# Tuning a helical minibinder against a Clostridiaceae UPF0102 protein

The target is SAMN06296020_103104, a UPF0102 protein from Clostridiaceae, or possibly one domain of it. Its site combines a helix, strands and loops toward the C-terminal end.

Target sequence: MNQVTGKAGEQAALKHLIENGYQLVHRNYRCRLGEVDLIMRREKMLIFVEVKTRKSTQYGLPRESVTYAKQKKIYQIAQQYIQRYRINHLLFRFDVIEILCKNGEEQINHIENAFFFNG

Starting 90-residue binder: QKKKLFDDPDDAAFFRALLKEFAEEFLQLLRQFRPGETDFAYAQNRFYQLFNRFAKKHGLDPRIARRAYRFFFRFFFRQIERYQRILRRQ

The binder's second and third helices face target strand residues Met45, Leu91 and Phe92, with loop residues Asn88, His89 and Phe116 nearby. All structures and binding outcomes here are predictions, with no measurements behind them.

Each trial modifies the best design so far, the incumbent, and is compared with it. Substituted residues always belong to the binder.

## Trial 1

Asp39→Glu/Ala41→Pro/Tyr69→Leu. Asp39 touches target Asn88, and Tyr69 rests against Phe116. Ala41 sits among target Ile82, Asn88 and Phe92, sharing a backbone hydrogen bond with Asn88.

The modelled interface deteriorates sharply, leaving no reliable placement. Proline lacks the amide hydrogen that Ala41 can donate, making it a plausible but unproven culprit.

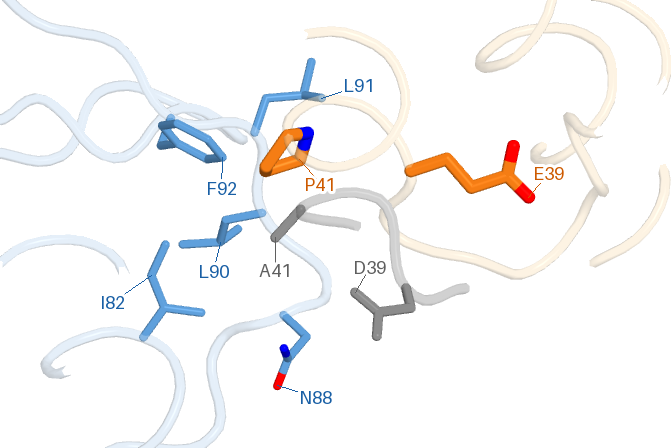
Ala41→Pro/Asp39→Glu overlaid on the earlier pose near target Ile82, Asn88 and Phe92, with old side chains gray, new ones orange and target residues blue. These views use one predicted model apiece and draw its polar contacts as dashes; only those that persist from model to model count as bonds in the text.

## Trial 2

Lys56→Arg/Tyr69→Pro/Phe73→Leu. Lys56 grazes target Asn118, while the third helix's Tyr69 and Phe73 meet Phe116 and Met45, respectively.

This is expected to be a much weaker binder, and its position on the target is uncertain. Proline may distort the helix just as two aromatic rings disappear.

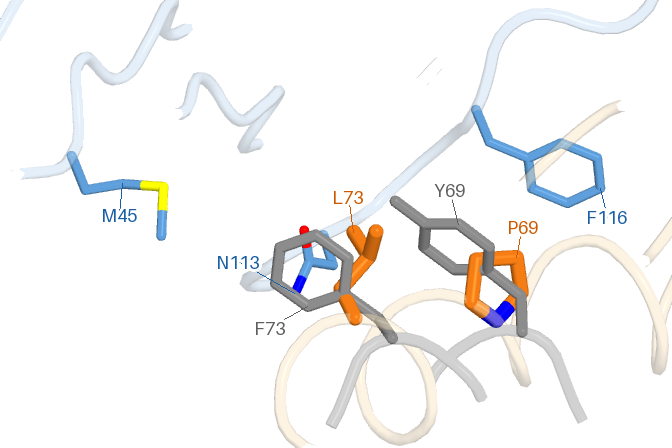
Phe73→Leu/Tyr69→Pro on the earlier pose, beside target Met45, Asn113 and Phe116.

## Trial 3

Asp39→Gly/Phe51→Met/Phe76→His. The original side chains contact target Asn88, Phe116 and Leu91, respectively.

The combination is predicted to be very harmful, and no dependable complex emerges. A polar histidine may suit leucine poorly, though either other substitution could contribute.

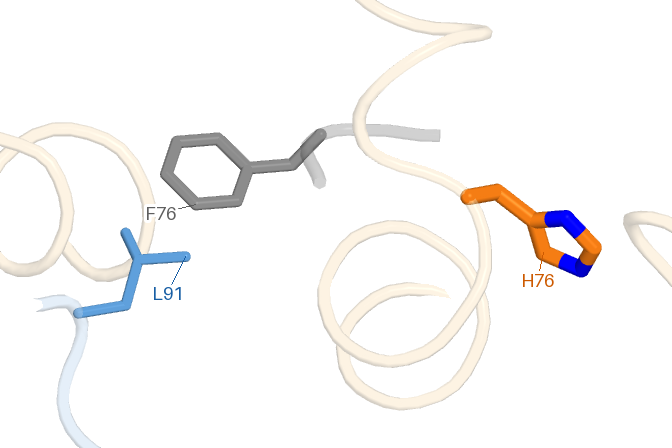
Phe76→His on the earlier pose, next to target Leu91.

## Trial 4

Glu37→Pro/Phe40→Leu/Tyr48→Ile. Loop residue Glu37 has no steady partner. In the second helix, Phe40 touches target His89 and bonds to Asn88 through the backbone, while Tyr48 lies against Tyr75, Phe92, Phe116 and Phe117.

The modelled interface improves greatly, and this becomes the incumbent. Leu40 keeps the old contacts and reaches target Leu90 and Leu91, while Ile48 retains only Phe92 and Pro37 brushes His89. Binder Ala41 gains a backbone bond to Leu90, although Asp39 leaves Asn88. Smaller side chains may let the helix seat better, but no substitution can take the credit alone.

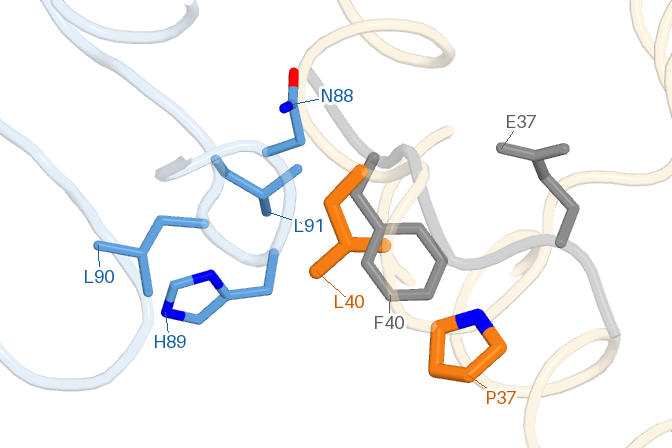
Phe40→Leu/Glu37→Pro alongside target Asn88, His89, Leu90 and Leu91.

## Trial 5

Gln44→Lys/Asn45→Tyr/Arg70→Trp. Gln44 touches target Leu91 and Phe92 and hydrogen-bonds to the latter's backbone. Asn45 bonds to target Tyr75 and Gln79 and touches Phe92, while Arg70 bonds to the Asn113 backbone.

These substitutions are predicted to impair binding severely, with no trustworthy docked arrangement. Crowding by the new rings or loss of glutamine's backbone bond could be responsible.

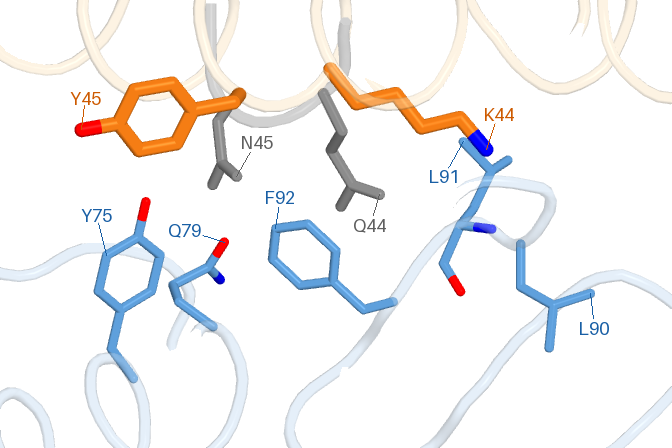
Asn45→Tyr/Gln44→Lys on the earlier pose, near target Tyr75, Gln79 and Phe92.

## Trial 6

Leu40→Asp/Ala41→Gly/Phe76→Tyr. Leu40 and Ala41 hold target Asn88 through Phe92 by packing and backbone bonds, with Ala41 also touching Ile82. Phe76 leans on target Leu91.

A far weaker binder is expected, and its placement is doubtful. Aspartate would bring charge against leucines, and glycine may loosen the start of the helix.

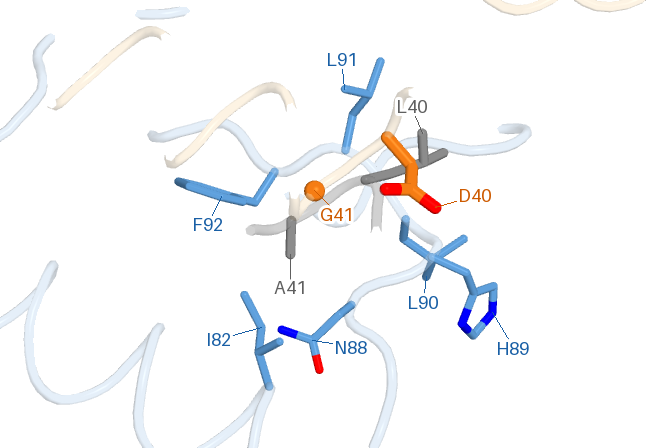
Ala41→Gly/Leu40→Asp with target Ile82, Asn88, Leu90, Leu91 and Phe92.

## Trial 7

Phe51→Val shrinks a second-helix side chain that rests against target Phe116.

It is predicted to be harmful. Valine still reaches Phe116, and binder Ile48 now does too. The broad aromatic ring probably covers that partner better, and valine is also less comfortable in a helix.

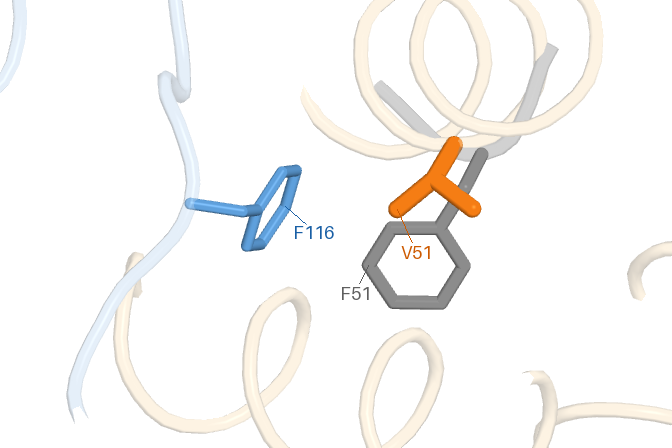
Phe51→Val beside target Phe116.

## Trial 8

Ile48→Leu/Ala65→Lys/Arg66→Met. Ile48 contacts target Phe92, and Ala65 skims Phe116. Arg66 touches Phe116 and forms a salt bridge with target Glu64.

The modelled interface is about as good as before, so the incumbent stays. Leu48 adds target Phe116 and Asn118, Lys65 lies against Phe116, and Met66 meets Phe115 and Phe116. The extra packing may offset the lost salt bridge, or neither may matter much.

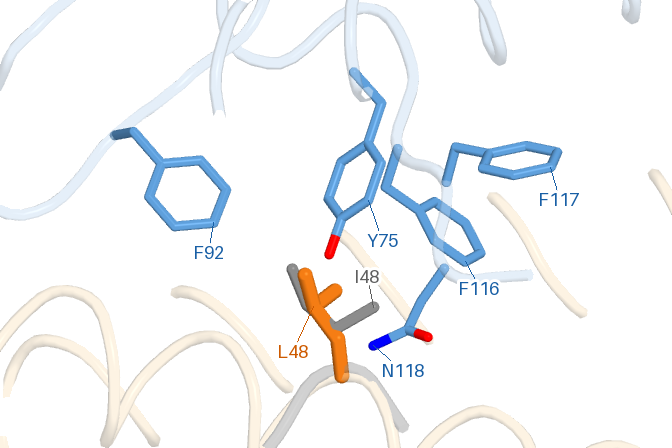
Ile48→Leu among target Phe92, Phe116 and Asn118.

## Trial 9

Phe77→Gln puts a polar amide in place of a third-helix ring that contacts target Leu91.

This is predicted to improve binding and is carried forward. Gln77 makes only glancing contact with target Met45 and Leu91, which does not explain the gain. Perhaps this spot is too tight or too exposed for phenylalanine.

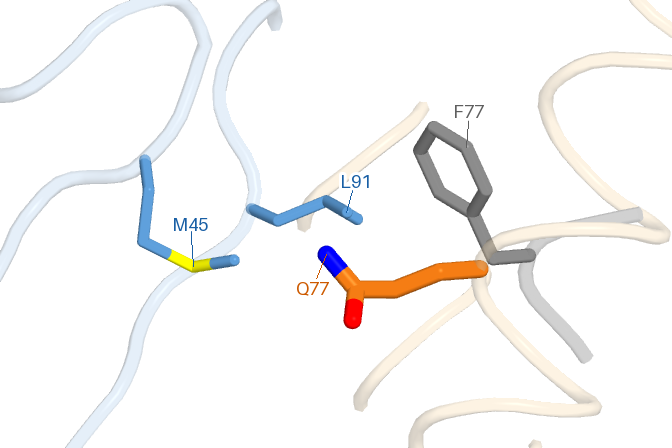
Phe77→Gln near target Met45 and Leu91.

## Trial 10

Gln1→Glu/Pro62→Arg/Phe73→Asn. Gln1 and Pro62 have no consistent target partners, whereas Phe73 sits against target Met45.

The variant is expected to be a weaker binder. Glu1 stays uninvolved, Arg62 reaches target Tyr68, and binder Gln44 picks up Leu91. Asn73 loses Met45 and only brushes Asn113, suggesting that a useful hydrophobic contact has gone.

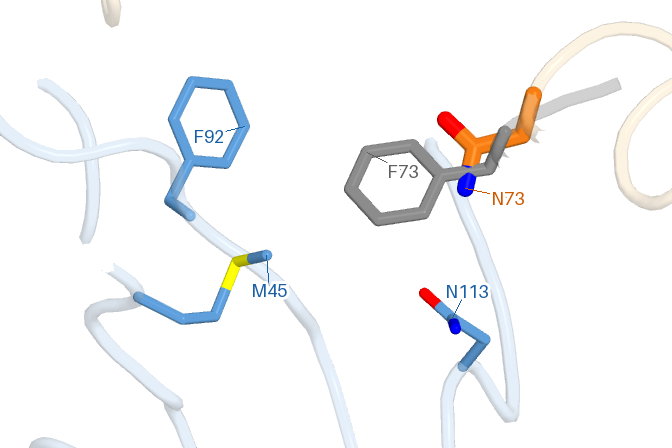
Phe73→Asn with target Met45, Phe92 and Asn113.

## Trial 11

Phe73→Asn now comes alone, again replacing the ring against target Met45.

The modelled interface deteriorates badly. As before, Asn73 just grazes target Asn113, and binder Gln44 gains Leu91. A short polar side chain apparently cannot replace the ring's cover over methionine. The previous trial's other substitutions may have cushioned the loss.

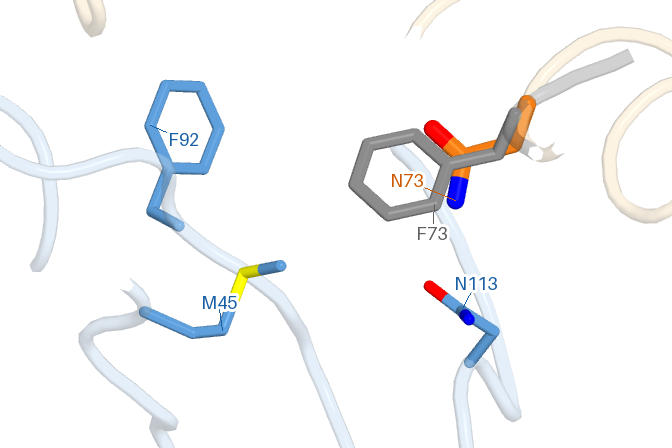
Phe73→Asn alone, near target Met45, Phe92 and Asn113.

## Trial 12

Arg66→Asn replaces a third-helix residue that lies against target Glu64 and forms a salt bridge with it.

The substitution is predicted to be harmless but no improvement, so it is not kept. Asn66 contacts target Phe116 instead. Together with the methionine in trial 8, this suggests the salt bridge is dispensable.

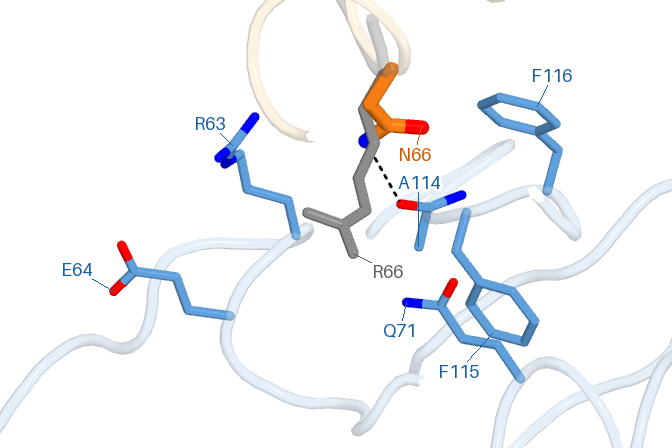
Arg66→Asn near target Glu64 and Phe116.

## Trial 13

Tyr69→Arg exchanges a ring against target Phe116 for a flexible, charged side chain.

It is predicted to impair binding greatly. Arg69 touches Phe116 and bonds to its backbone, and binder Phe73 now reaches it too. However, binder Phe51 loses Phe116, while Asn52 and Arg70 lose their bonds to the target backbone at Phe117 and Asn113. Tyrosine probably helps hold this loop where its neighbors can engage it.

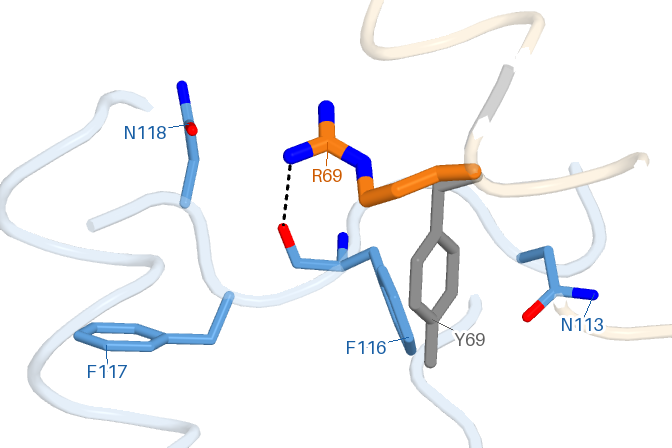
Tyr69→Arg beside target Asn113, Phe116 and Phe117.

## Trial 14

Thr38→Asp/Asn45→Val/Gln84→Leu. Loop residue Thr38 lightly touches target Asn88 and His89. Asn45 hydrogen-bonds to target Tyr75 and Gln79 and contacts Phe92, while Gln84 has no steady partner.

The set is predicted to be helpful and becomes the incumbent. Asp38 forms a backbone bond with target His89, Val45 keeps only Phe92, and Leu84 stays uninvolved. Binder Gln44 settles against Leu91, and Gln77 against Met45 and Leu91. Better backbone pairing and nonpolar packing may outweigh the lost hydrogen bonds, though the contributions cannot be separated.

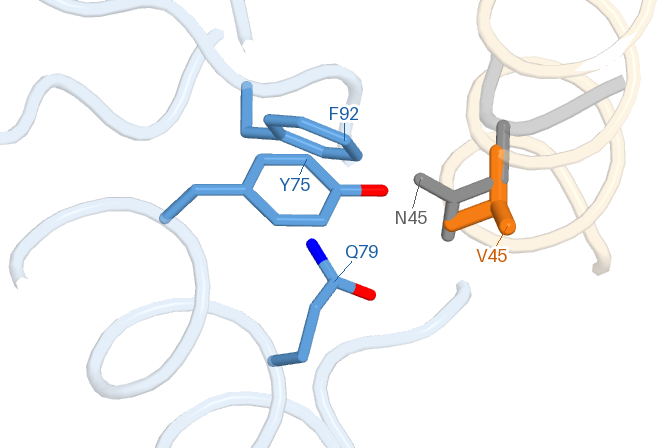
Asn45→Val near target Tyr75, Gln79 and Phe92.

## Trial 15

Tyr69→His/Arg70→Gln/Gln77→His. Tyr69 meets target Phe116, Arg70 bonds to the Asn113 backbone, and Gln77 touches Met45 and Leu91.

This is expected to be a much weaker binder. His69 and Gln70 preserve their predecessors' contacts, but His77 keeps only Leu91. Binder Asp38 loses its bond to target His89, and Glu81 loses its salt bridge to target Lys44. These more distant losses suggest a shift in how the binder sits.

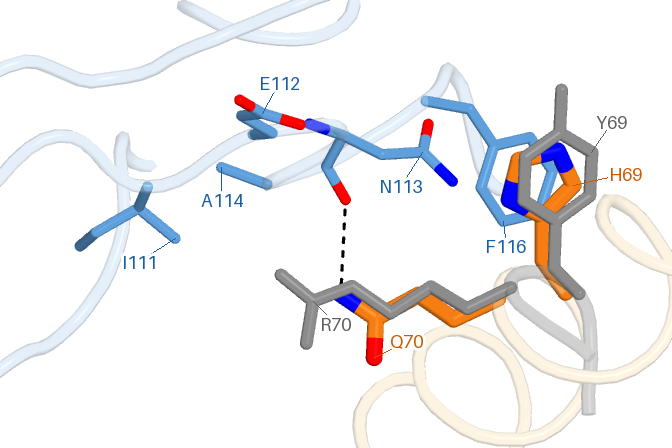
Arg70→Gln/Tyr69→His along target Glu112, Asn113 and Phe116.

## Trial 16

Ala41→Trp/Ile48→Met/Tyr69→Val. Ala41 nestles among target Ile82, Asn88 and Phe92, with backbone bonds to Asn88 and Leu90. Ile48 touches target Phe92, and Tyr69 touches Phe116.

The modelled interface deteriorates greatly. Trp41 and Val69 keep the same partners, while Met48 trades Phe92 for Phe116, which binder Phe73 also reaches. Binder Asp38, Gln44 and Phe51 lose target His89, Leu91 and Phe116, respectively. Tryptophan may wedge the surfaces apart, or valine may cover Phe116 too thinly.

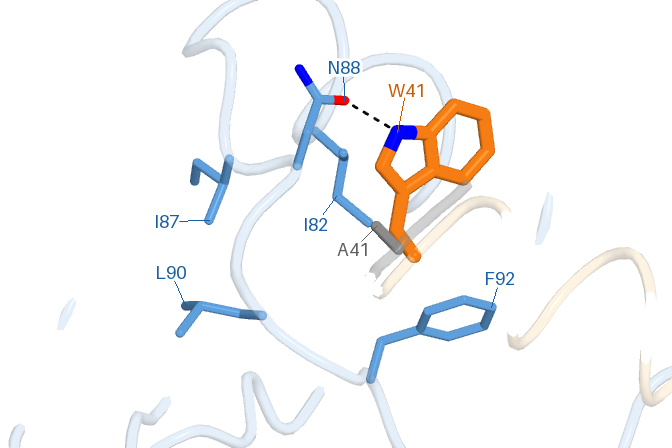
Ala41→Trp among target Ile82, Asn88, Leu90 and Phe92.

## What this target wants

The best design comes from trial 14 and carries Glu37→Pro/Thr38→Asp/Phe40→Leu/Asn45→Val/Tyr48→Ile/Phe77→Gln/Gln84→Leu. Its interface is confidently modelled, and it is expected to be a much stronger binder than the starting design.

Final sequence: QKKKLFDDPDDAAFFRALLKEFAEEFLQLLRQFRPGPDDLAYAQVRFIQLFNRFAKKHGLDPRIARRAYRFFFRFFQRQIERYLRILRRQ

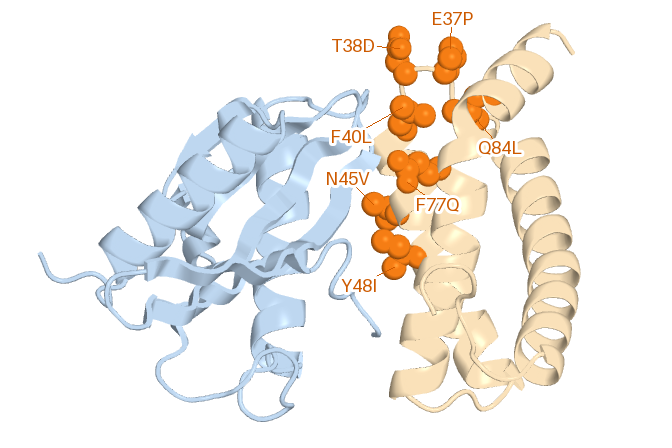
The final complex, with the target pale blue, the binder pale orange and side chains that differ from the start as orange spheres.

The predictions favor backbone pairing of binder positions 38, 40 and 41 with target Asn88 through Leu90. Compact nonpolar side chains at 40, 41, 45 and 48 suit the patch around target Leu91 and Phe92, although that evidence comes from combined substitutions. Binder Gln44, Asn52 and Arg70 add hydrogen bonds to the target backbone, Phe76 and Ile80 cover Leu91, and Glu81 pairs with target Lys44.

Single substitutions give the clearest guidance. They favor keeping aromatic Phe51 and Tyr69 against target Phe116, and Phe73 against Met45. Position 77 does better with glutamine than phenylalanine, and position 66 tolerates losing its charge.

The predictions argue against shrinking those three aromatic anchors or making them polar. More tentatively, they discourage proline within the contact helices, charge at binder position 40, and replacing Ala41.